The binder covers a mostly helical surface of a rubrerythrin diiron-binding domain-containing protein from Bacillaceae, where aromatic and other hydrophobic side chains lie among charged ones. The binder is a nanobody, and both chains are numbered sequentially. All structures and outcomes here are computed, so they are plausible predictions that no experiment has checked.

Target sequence: MERIMYPYPQMDWMSLRFKDFPQFLKNLKKAIADERAAIQFYKQLLTMAPTEMAKYSVKTALDDEKIHNKQLTQLYIRLTGQKPEIQVEKVEFQHFYDGLQKAFVDEVEAAEFYKEMYLSVFCQTIRDLLYSIQHDEIEHATLFSWVHGEIK

Starting nanobody: QVQLQESGGGLVQAGGSLRLSCTTSGRTSLIVMLSWFRQAPGEEREFVGAIIVAPGTTYYADSVKGRFTISRDNAKNTFYLQMNSLKTEDTAVYYCAAVVALPNTGEGLEIYWGQGTQVTVSS

Predicted structure:
Amino acid sequence: MERIMYPYPQMDWMSLRFKDFPQFLKNLKKAIADERAAIQFYKQLLTMAPTEMAKYSVKTALDDEKIHNKQLTQLYIRLTGQKPEIQVEKVEFQHFYDGLQKAFVDEVEAAEFYKEMYLSVFCQTIRDLLYSIQHDEIEHATLFSWVHGEIK
Amino acid sequence: QVQLQESGGGLVQAGGSLRLSCTTSGRTSLIVMLSWFRQAPGEEREFVGAIIVAPGTTYYADSVKGRFTISRDNAKNTFYLQMNSLKTEDTAVYYCAAVVALPNTGEGLEIYWGQGTQVTVSS
């Protein structure tokens, strides 16, 4: 389900308000850049996953990051009328364990970043989106913590 | 369906002032945010400022804060950008945009654009 229309959507969007709209746009671009970097990172990490639980965990995160990228990019376009200009940095690693540890830290930091974005906006539809993404990031960190315990 | 038309662009000397207008028509009651963007040749379209229709909160890009002011005349369905203390780097095509809440659609929000108006600031 890509989108749900609730009764009285105009009332929800009529509360479209930000602490700082230009800063929100900057944060949204950073979030999109981070999601796209994560997609590339998880594609590589998945090829190296040594167990079925590691494969499941990385695949879950990868699939979610693709959805997040789509949702956040759509929001940016609807607020600005243009695609975000994004440069994505490659992250190099040699072993699954090093990649897994970085993924865990990055997911915890992402959850915190999405919480800050959530606290900076007063439109319930946008808050619901950011909450949903934050929850997924926490879930990913949880899965990676489990995999770390399995492999160590 | 919302239509937007900019006007008021032109040639002005640095230090001068200019007021841009954006007239909205169609389903204007669905507009939730009105924005100004600008685009210089070869550059990405840049956010200038916005007003949230209710409660009227305004936002500005750092590059224009203190020099540009957004206002509305609801009776005329017209939205303004007052540009003071103009600099040569303000030279661009200025676009107005409306973010519209669409009921009962999978999208929820749509953005509509005007055609643009040229502002040229000479030294």

At the start, the nanobody's CDR1 loop meets target W13, M14 and F21, CDR2 lies along the stretch from L16 to F21, and CDR3 reaches W13, R78, T80 and G81. Framework residues also touch the target. Each variant is made from, and compared with, the current lead, initially this starting design.

## Variant 1: P55D

Problem: What does P55D, an acidic replacement for a CDR2 proline, do?

Solution: Predicted affinity rises, and this variant becomes the current lead. Both residues rest against target R17. Binder I52 gains contact with target F18 and binder A54 with S15, while framework W113 leaves target T80. Aspartate may suit the nearby positive charge, although no salt bridge appears, or removing proline may let the loop settle.

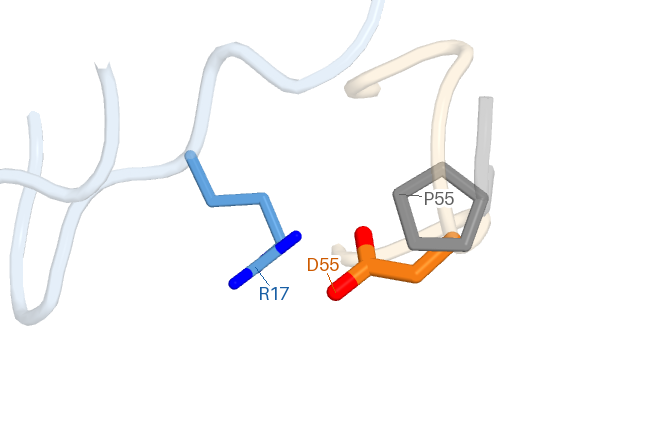
P55D beside target R17, with the old side chain gray, the new one orange and the target blue. These views use one predicted model apiece and draw its polar contacts as dashes; some don't hold up in repeat predictions, and the text doesn't count them.

## Variant 2: I52E

Problem: How does the design respond to I52E in CDR2?

Solution: Predicted affinity falls sharply, so isoleucine stays. It lies against target R17 and F18, whereas the glutamate variant cannot be placed reliably on the target. A likely reason is the cost of partly burying a charge where a hydrophobic side chain sat, even with an arginine close by.

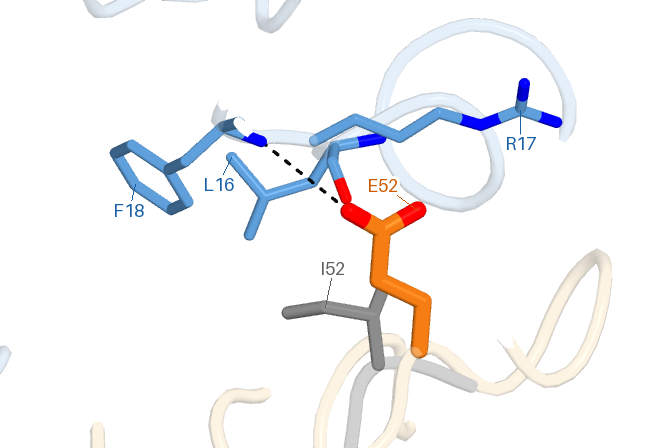
I52E with target L16, R17 and F18.

## Variant 3: P103H

Problem: What follows from P103H, which puts a polar ring into CDR3?

Solution: Predicted affinity holds steady, and the change is not kept. Proline only grazes target Q10. Histidine packs against it and hydrogen-bonds to it, and binder A101 adds a backbone hydrogen bond there. These bonds may do little more than replace bonds to water.

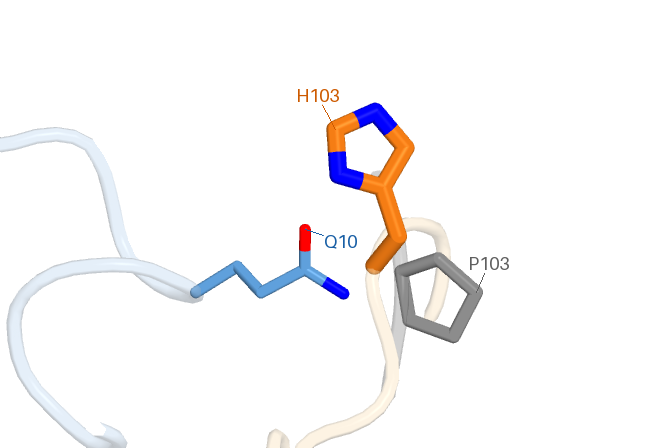
P103H next to target Q10.

## Variant 4: E107D

Problem: E107D shortens an acidic CDR3 side chain. What is the effect?

Solution: There is little change in predicted affinity, so the current lead stands. In that design, E107 has only slight contact with target W13 and R78. Aspartate makes a backbone hydrogen bond with W13, a hydrogen bond to Q74, and a salt bridge and packing contact with R78. The cost of stripping water from these groups may offset the gain.

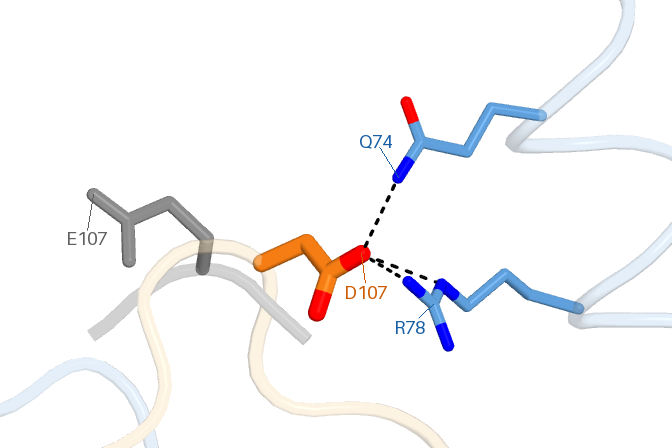
E107D with target Q74 and R78.

## Variant 5: Y59L

Problem: What happens when Y59L swaps an aromatic CDR2 residue for an aliphatic one?

Solution: Predicted affinity falls steeply, and tyrosine is retained. Y59 hydrogen-bonds to the backbone of target F18 and lies across F18, D20, F21 and P22. With leucine, no dependable binding arrangement emerges. Leucine has neither the broad ring nor the hydroxyl, and this stretch probably needs one or both.

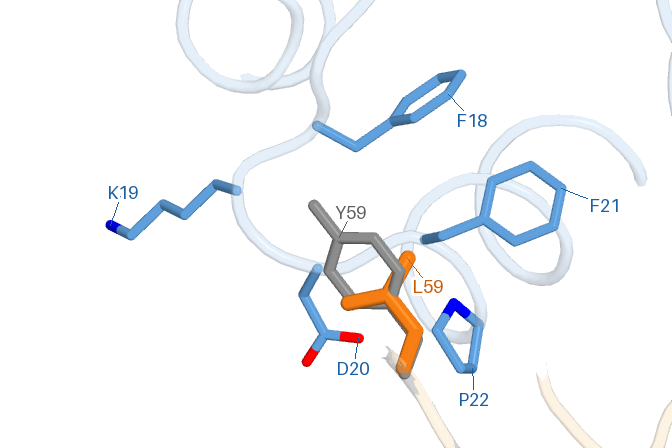
Y59L, laid onto the earlier design's pose, with target F18 through P22.

## Variant 6: I52Y+G108Q

Problem: How does I52Y+G108Q, which enlarges residues in CDR2 and CDR3, compare?

Solution: Predicted affinity falls, and neither change is kept. Where isoleucine touched target R17 and F18, tyrosine touches L16 and R17 and hydrogen-bonds to the backbone of M14 and L16. Glutamine packs against and hydrogen-bonds to target R78, which glycine scarcely reached.

Other contacts shift too: framework E44 gains a salt bridge with target K29, while binder A54 and I111 lose S15 and G81, respectively. The added bulk may reseat the nanobody less favorably, but neither change can be blamed alone.

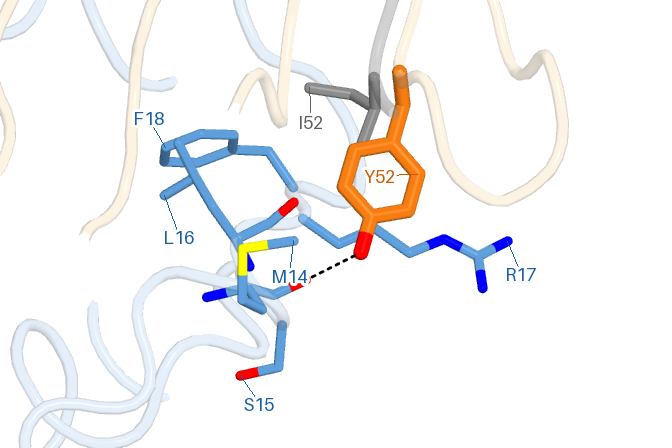
I52Y with target M14 through F18.

## Variant 7: P103S

Problem: What does P103S, a small polar replacement in CDR3, bring?

Solution: Predicted affinity is essentially unchanged, and the current lead remains. Serine turns proline's glancing contact with target Q10 into packing and a hydrogen bond. Binder E107 and L109 gain hydrogen bonds to target Q74 and R78, while binder A54 loses S15. As with histidine, bonding to Q10 brings no net benefit.

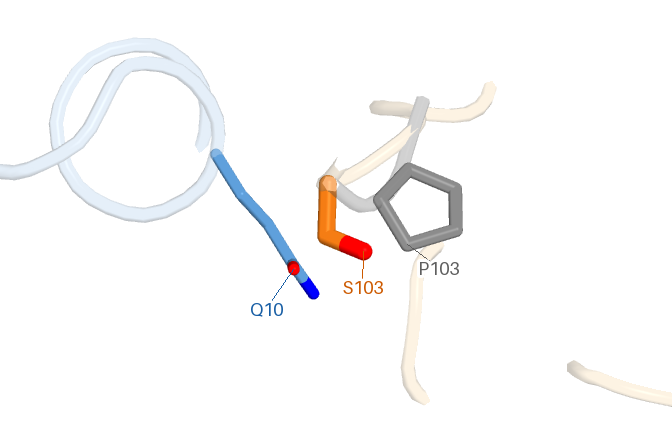
P103S beside target Q10.

## Variant 8: I52M+L109Y

Problem: What results from I52M+L109Y, with methionine in CDR2 and tyrosine in CDR3?

Solution: Predicted affinity falls a long way, so the pair is dropped. Residue 52 trades target R17 and F18 for L16. Tyrosine touches target W13 and R78 as leucine did, but nearby binder I111 moves from T80 and G81 to R78 and L79. The larger ring may displace CDR3, or methionine may fit CDR2's patch poorly; the pair leaves this open.

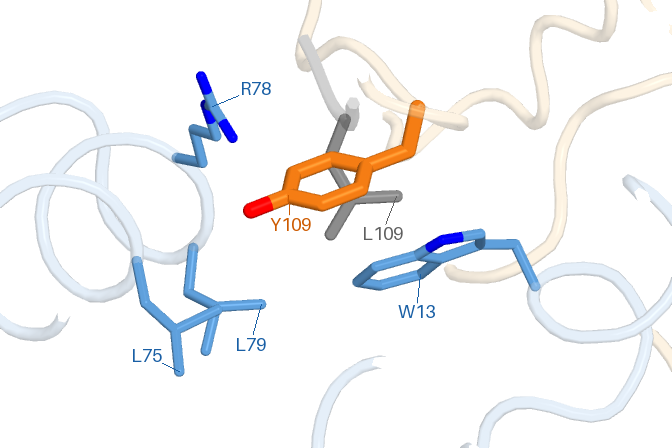
L109Y among target W13, L75, R78 and L79.

## Variant 9: G106I+E107L

Problem: G106I+E107L places adjacent hydrophobic side chains in CDR3. How does it fare?

Solution: Predicted affinity rises, and both changes join the current lead. Glycine hardly reached target P9, whereas isoleucine rests on Q74 and R78. Leucine replaces glutamate's faint contacts with packing on target Q74 and L75 and a backbone hydrogen bond with W13. Binder E110 also gains a salt bridge with R78. Covering the nonpolar parts of this helix plausibly helps, though the credit belongs to the pair.

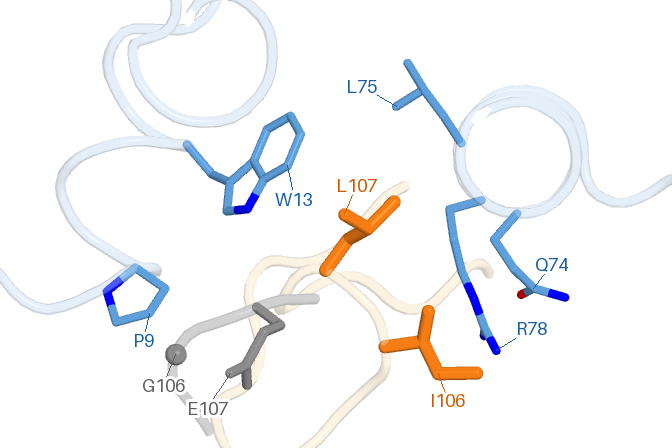
G106I+E107L with target P9, W13, Q74, L75 and R78.

## Variant 10: A50L+D55G

Problem: What comes of A50L+D55G, which enlarges one CDR2 side chain and removes another?

Solution: A large fall in predicted affinity rules the pair out. A50 sat against target F21 and D55 against R17, but the variant has no trustworthy modelled position. Leucine may crowd F21, and glycine may loosen the loop and forfeit a helpful charge. Either or both could be responsible.

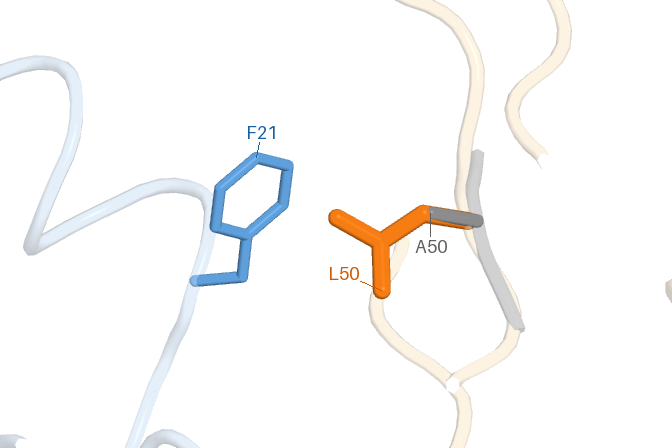
A50L, laid onto the earlier design's pose, beside target F21.

## Variant 11: L107D+L109I

Problem: Where does L107D+L109I, both in CDR3, leave the design?

Solution: Predicted affinity stays about level, and both leucines remain. Aspartate gives up leucine's packing on target Q74 and L75 and its backbone bond with W13. Isoleucine keeps W13 and R78, adding L79 and a backbone hydrogen bond with R78. Some contacts elsewhere lapse, including binder I106 with Q74. Gains may balance losses, or position 107 may not need to be hydrophobic.

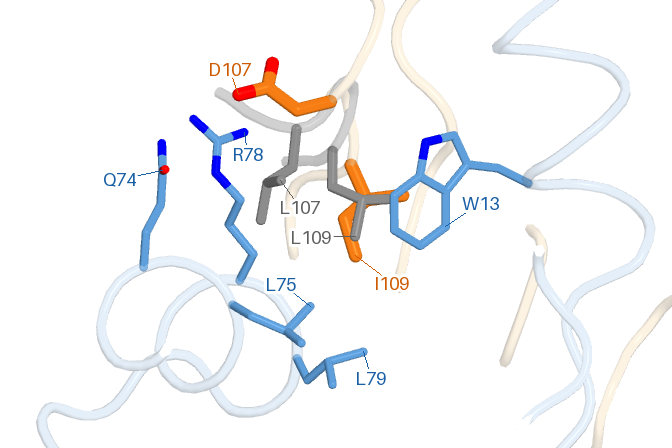
L107D+L109I with target W13, Q74, L75, R78 and L79.

## Variant 12: S29W+A54M

Problem: S29W+A54M adds bulk to CDR1 and CDR2. What follows?

Solution: Predicted affinity hardly moves, so neither is adopted. Serine skimmed target M14, and tryptophan finds no lasting partner. Methionine loses alanine's contact with target S15 and only brushes M14, while binder D55 and D62 lose R17 and K26. The extra bulk probably points mostly into solvent.

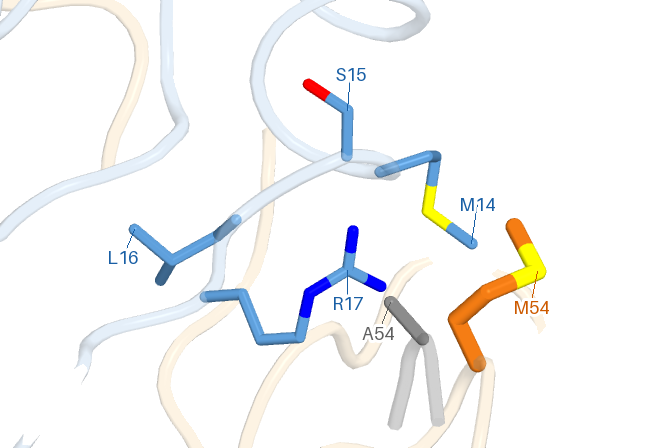
A54M near target M14, S15, L16 and R17.

## Variant 13: P103G

Problem: What is the result of P103G, which exchanges a rigid CDR3 residue for a flexible one?

Solution: Predicted affinity rises, making this the current lead. Proline had no stable target contact here. Glycine makes a backbone hydrogen bond with target W13, as does binder T105, while binder N104 settles on P9 and I106 on W13. In exchange, I106 leaves R78, and L107 loses L75 and its bond with W13.

Glycine probably lets the loop bend around W13. Histidine and serine gave no such gain, though they were tried before G106I+E107L.

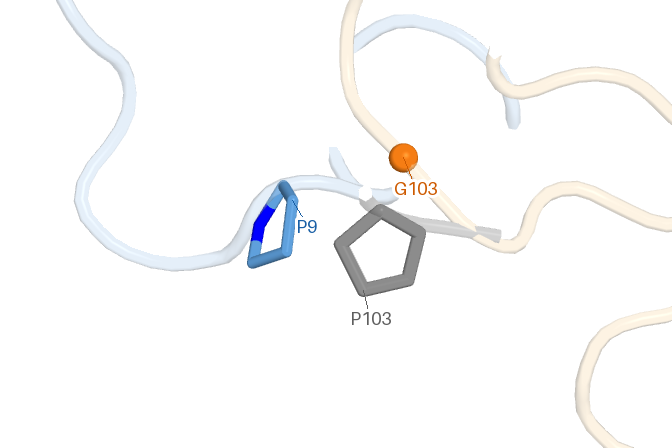
P103G near target P9.

## Variant 14: M33F

Problem: How does M33F, an aromatic replacement in CDR1, perform?

Solution: Predicted affinity is much the same, and methionine stays. Phenylalanine preserves the contact with target F21 and also reaches L16 and L79. Binder V32 gains L16, while Y59 loses target P22. The site seems to accept either hydrophobic side chain, and the contacts do not explain why the wider reach brings no benefit.

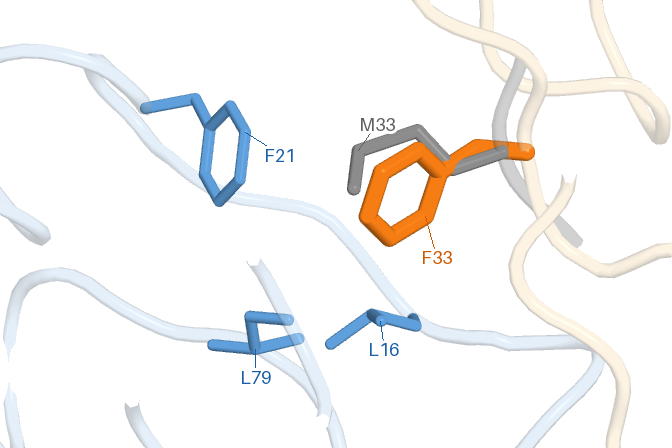
M33F among target L16, F21 and L79.

## Variant 15: N104S+L107I

Problem: What do the CDR3 changes N104S+L107I produce?

Solution: Predicted affinity shows no clear shift, and the current lead is kept. Asparagine rested on target P9, whereas serine lightly touches P9, W13 and T125. Isoleucine reproduces leucine's packing on target Q74 and backbone hydrogen bond with R78, suggesting that exact side-chain shape matters little there.

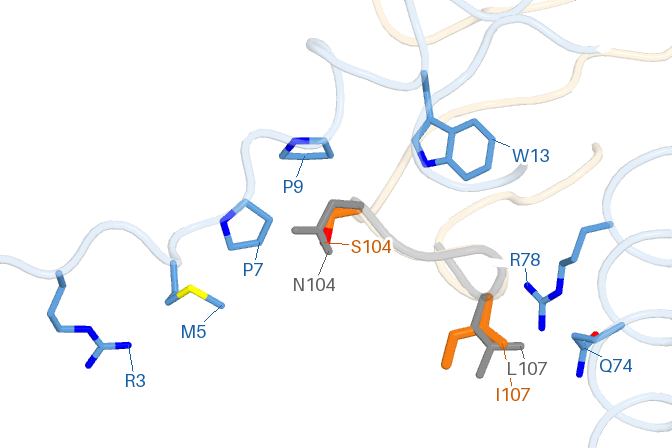
N104S+L107I with target residues including P9, W13, Q74 and R78.

## The best design

The best design carries P55D+P103G+G106I+E107L, and its predicted affinity is far above that of the start.

Final sequence: QVQLQESGGGLVQAGGSLRLSCTTSGRTSLIVMLSWFRQAPGEEREFVGAIIVADGTTYYADSVKGRFTISRDNAKNTFYLQMNSLKTEDTAVYYCAAVVALGNTILGLEIYWGQGTQVTVSS

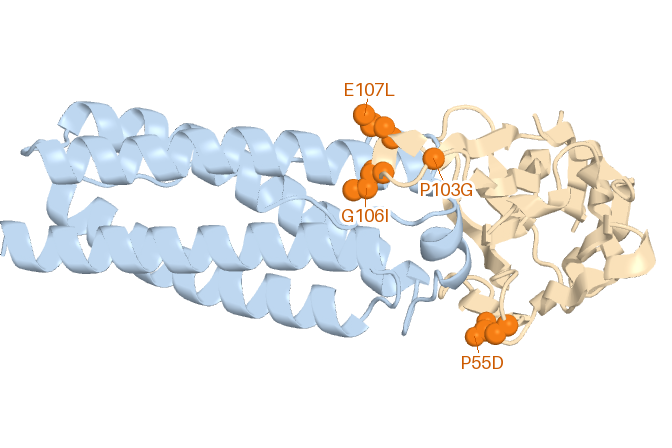
The final complex, with the target pale blue, the binder pale orange and side chains that differ from the start as orange spheres.

## What this target wants

The predictions favor a CDR3 that fits around target W13 and the helix bearing Q74, L75 and R78. That means glycine at 103, the hydrophobic pair I106 and L107, an aliphatic residue at 109, and E110 opposite R78. Position 107 appears tolerant of other side chains.

In CDR2, they favor tyrosine at 59, against target F18 through P22, along with isoleucine at 52 and aspartate at 55. The latter two have no steady contacts in the final model and may act through loop shape. Position 33 accepts methionine or phenylalanine against target F21. Binder V32, F37, F47 and I111 supply further hydrophobic packing, though none was varied.

The predictions argue against glutamate at 52, leucine at 59, and the pairs I52Y+G108Q, I52M+L109Y and A50L+D55G. They give little reward for extra hydrogen bonds to target Q10 or for bulk at binder positions 29 and 54.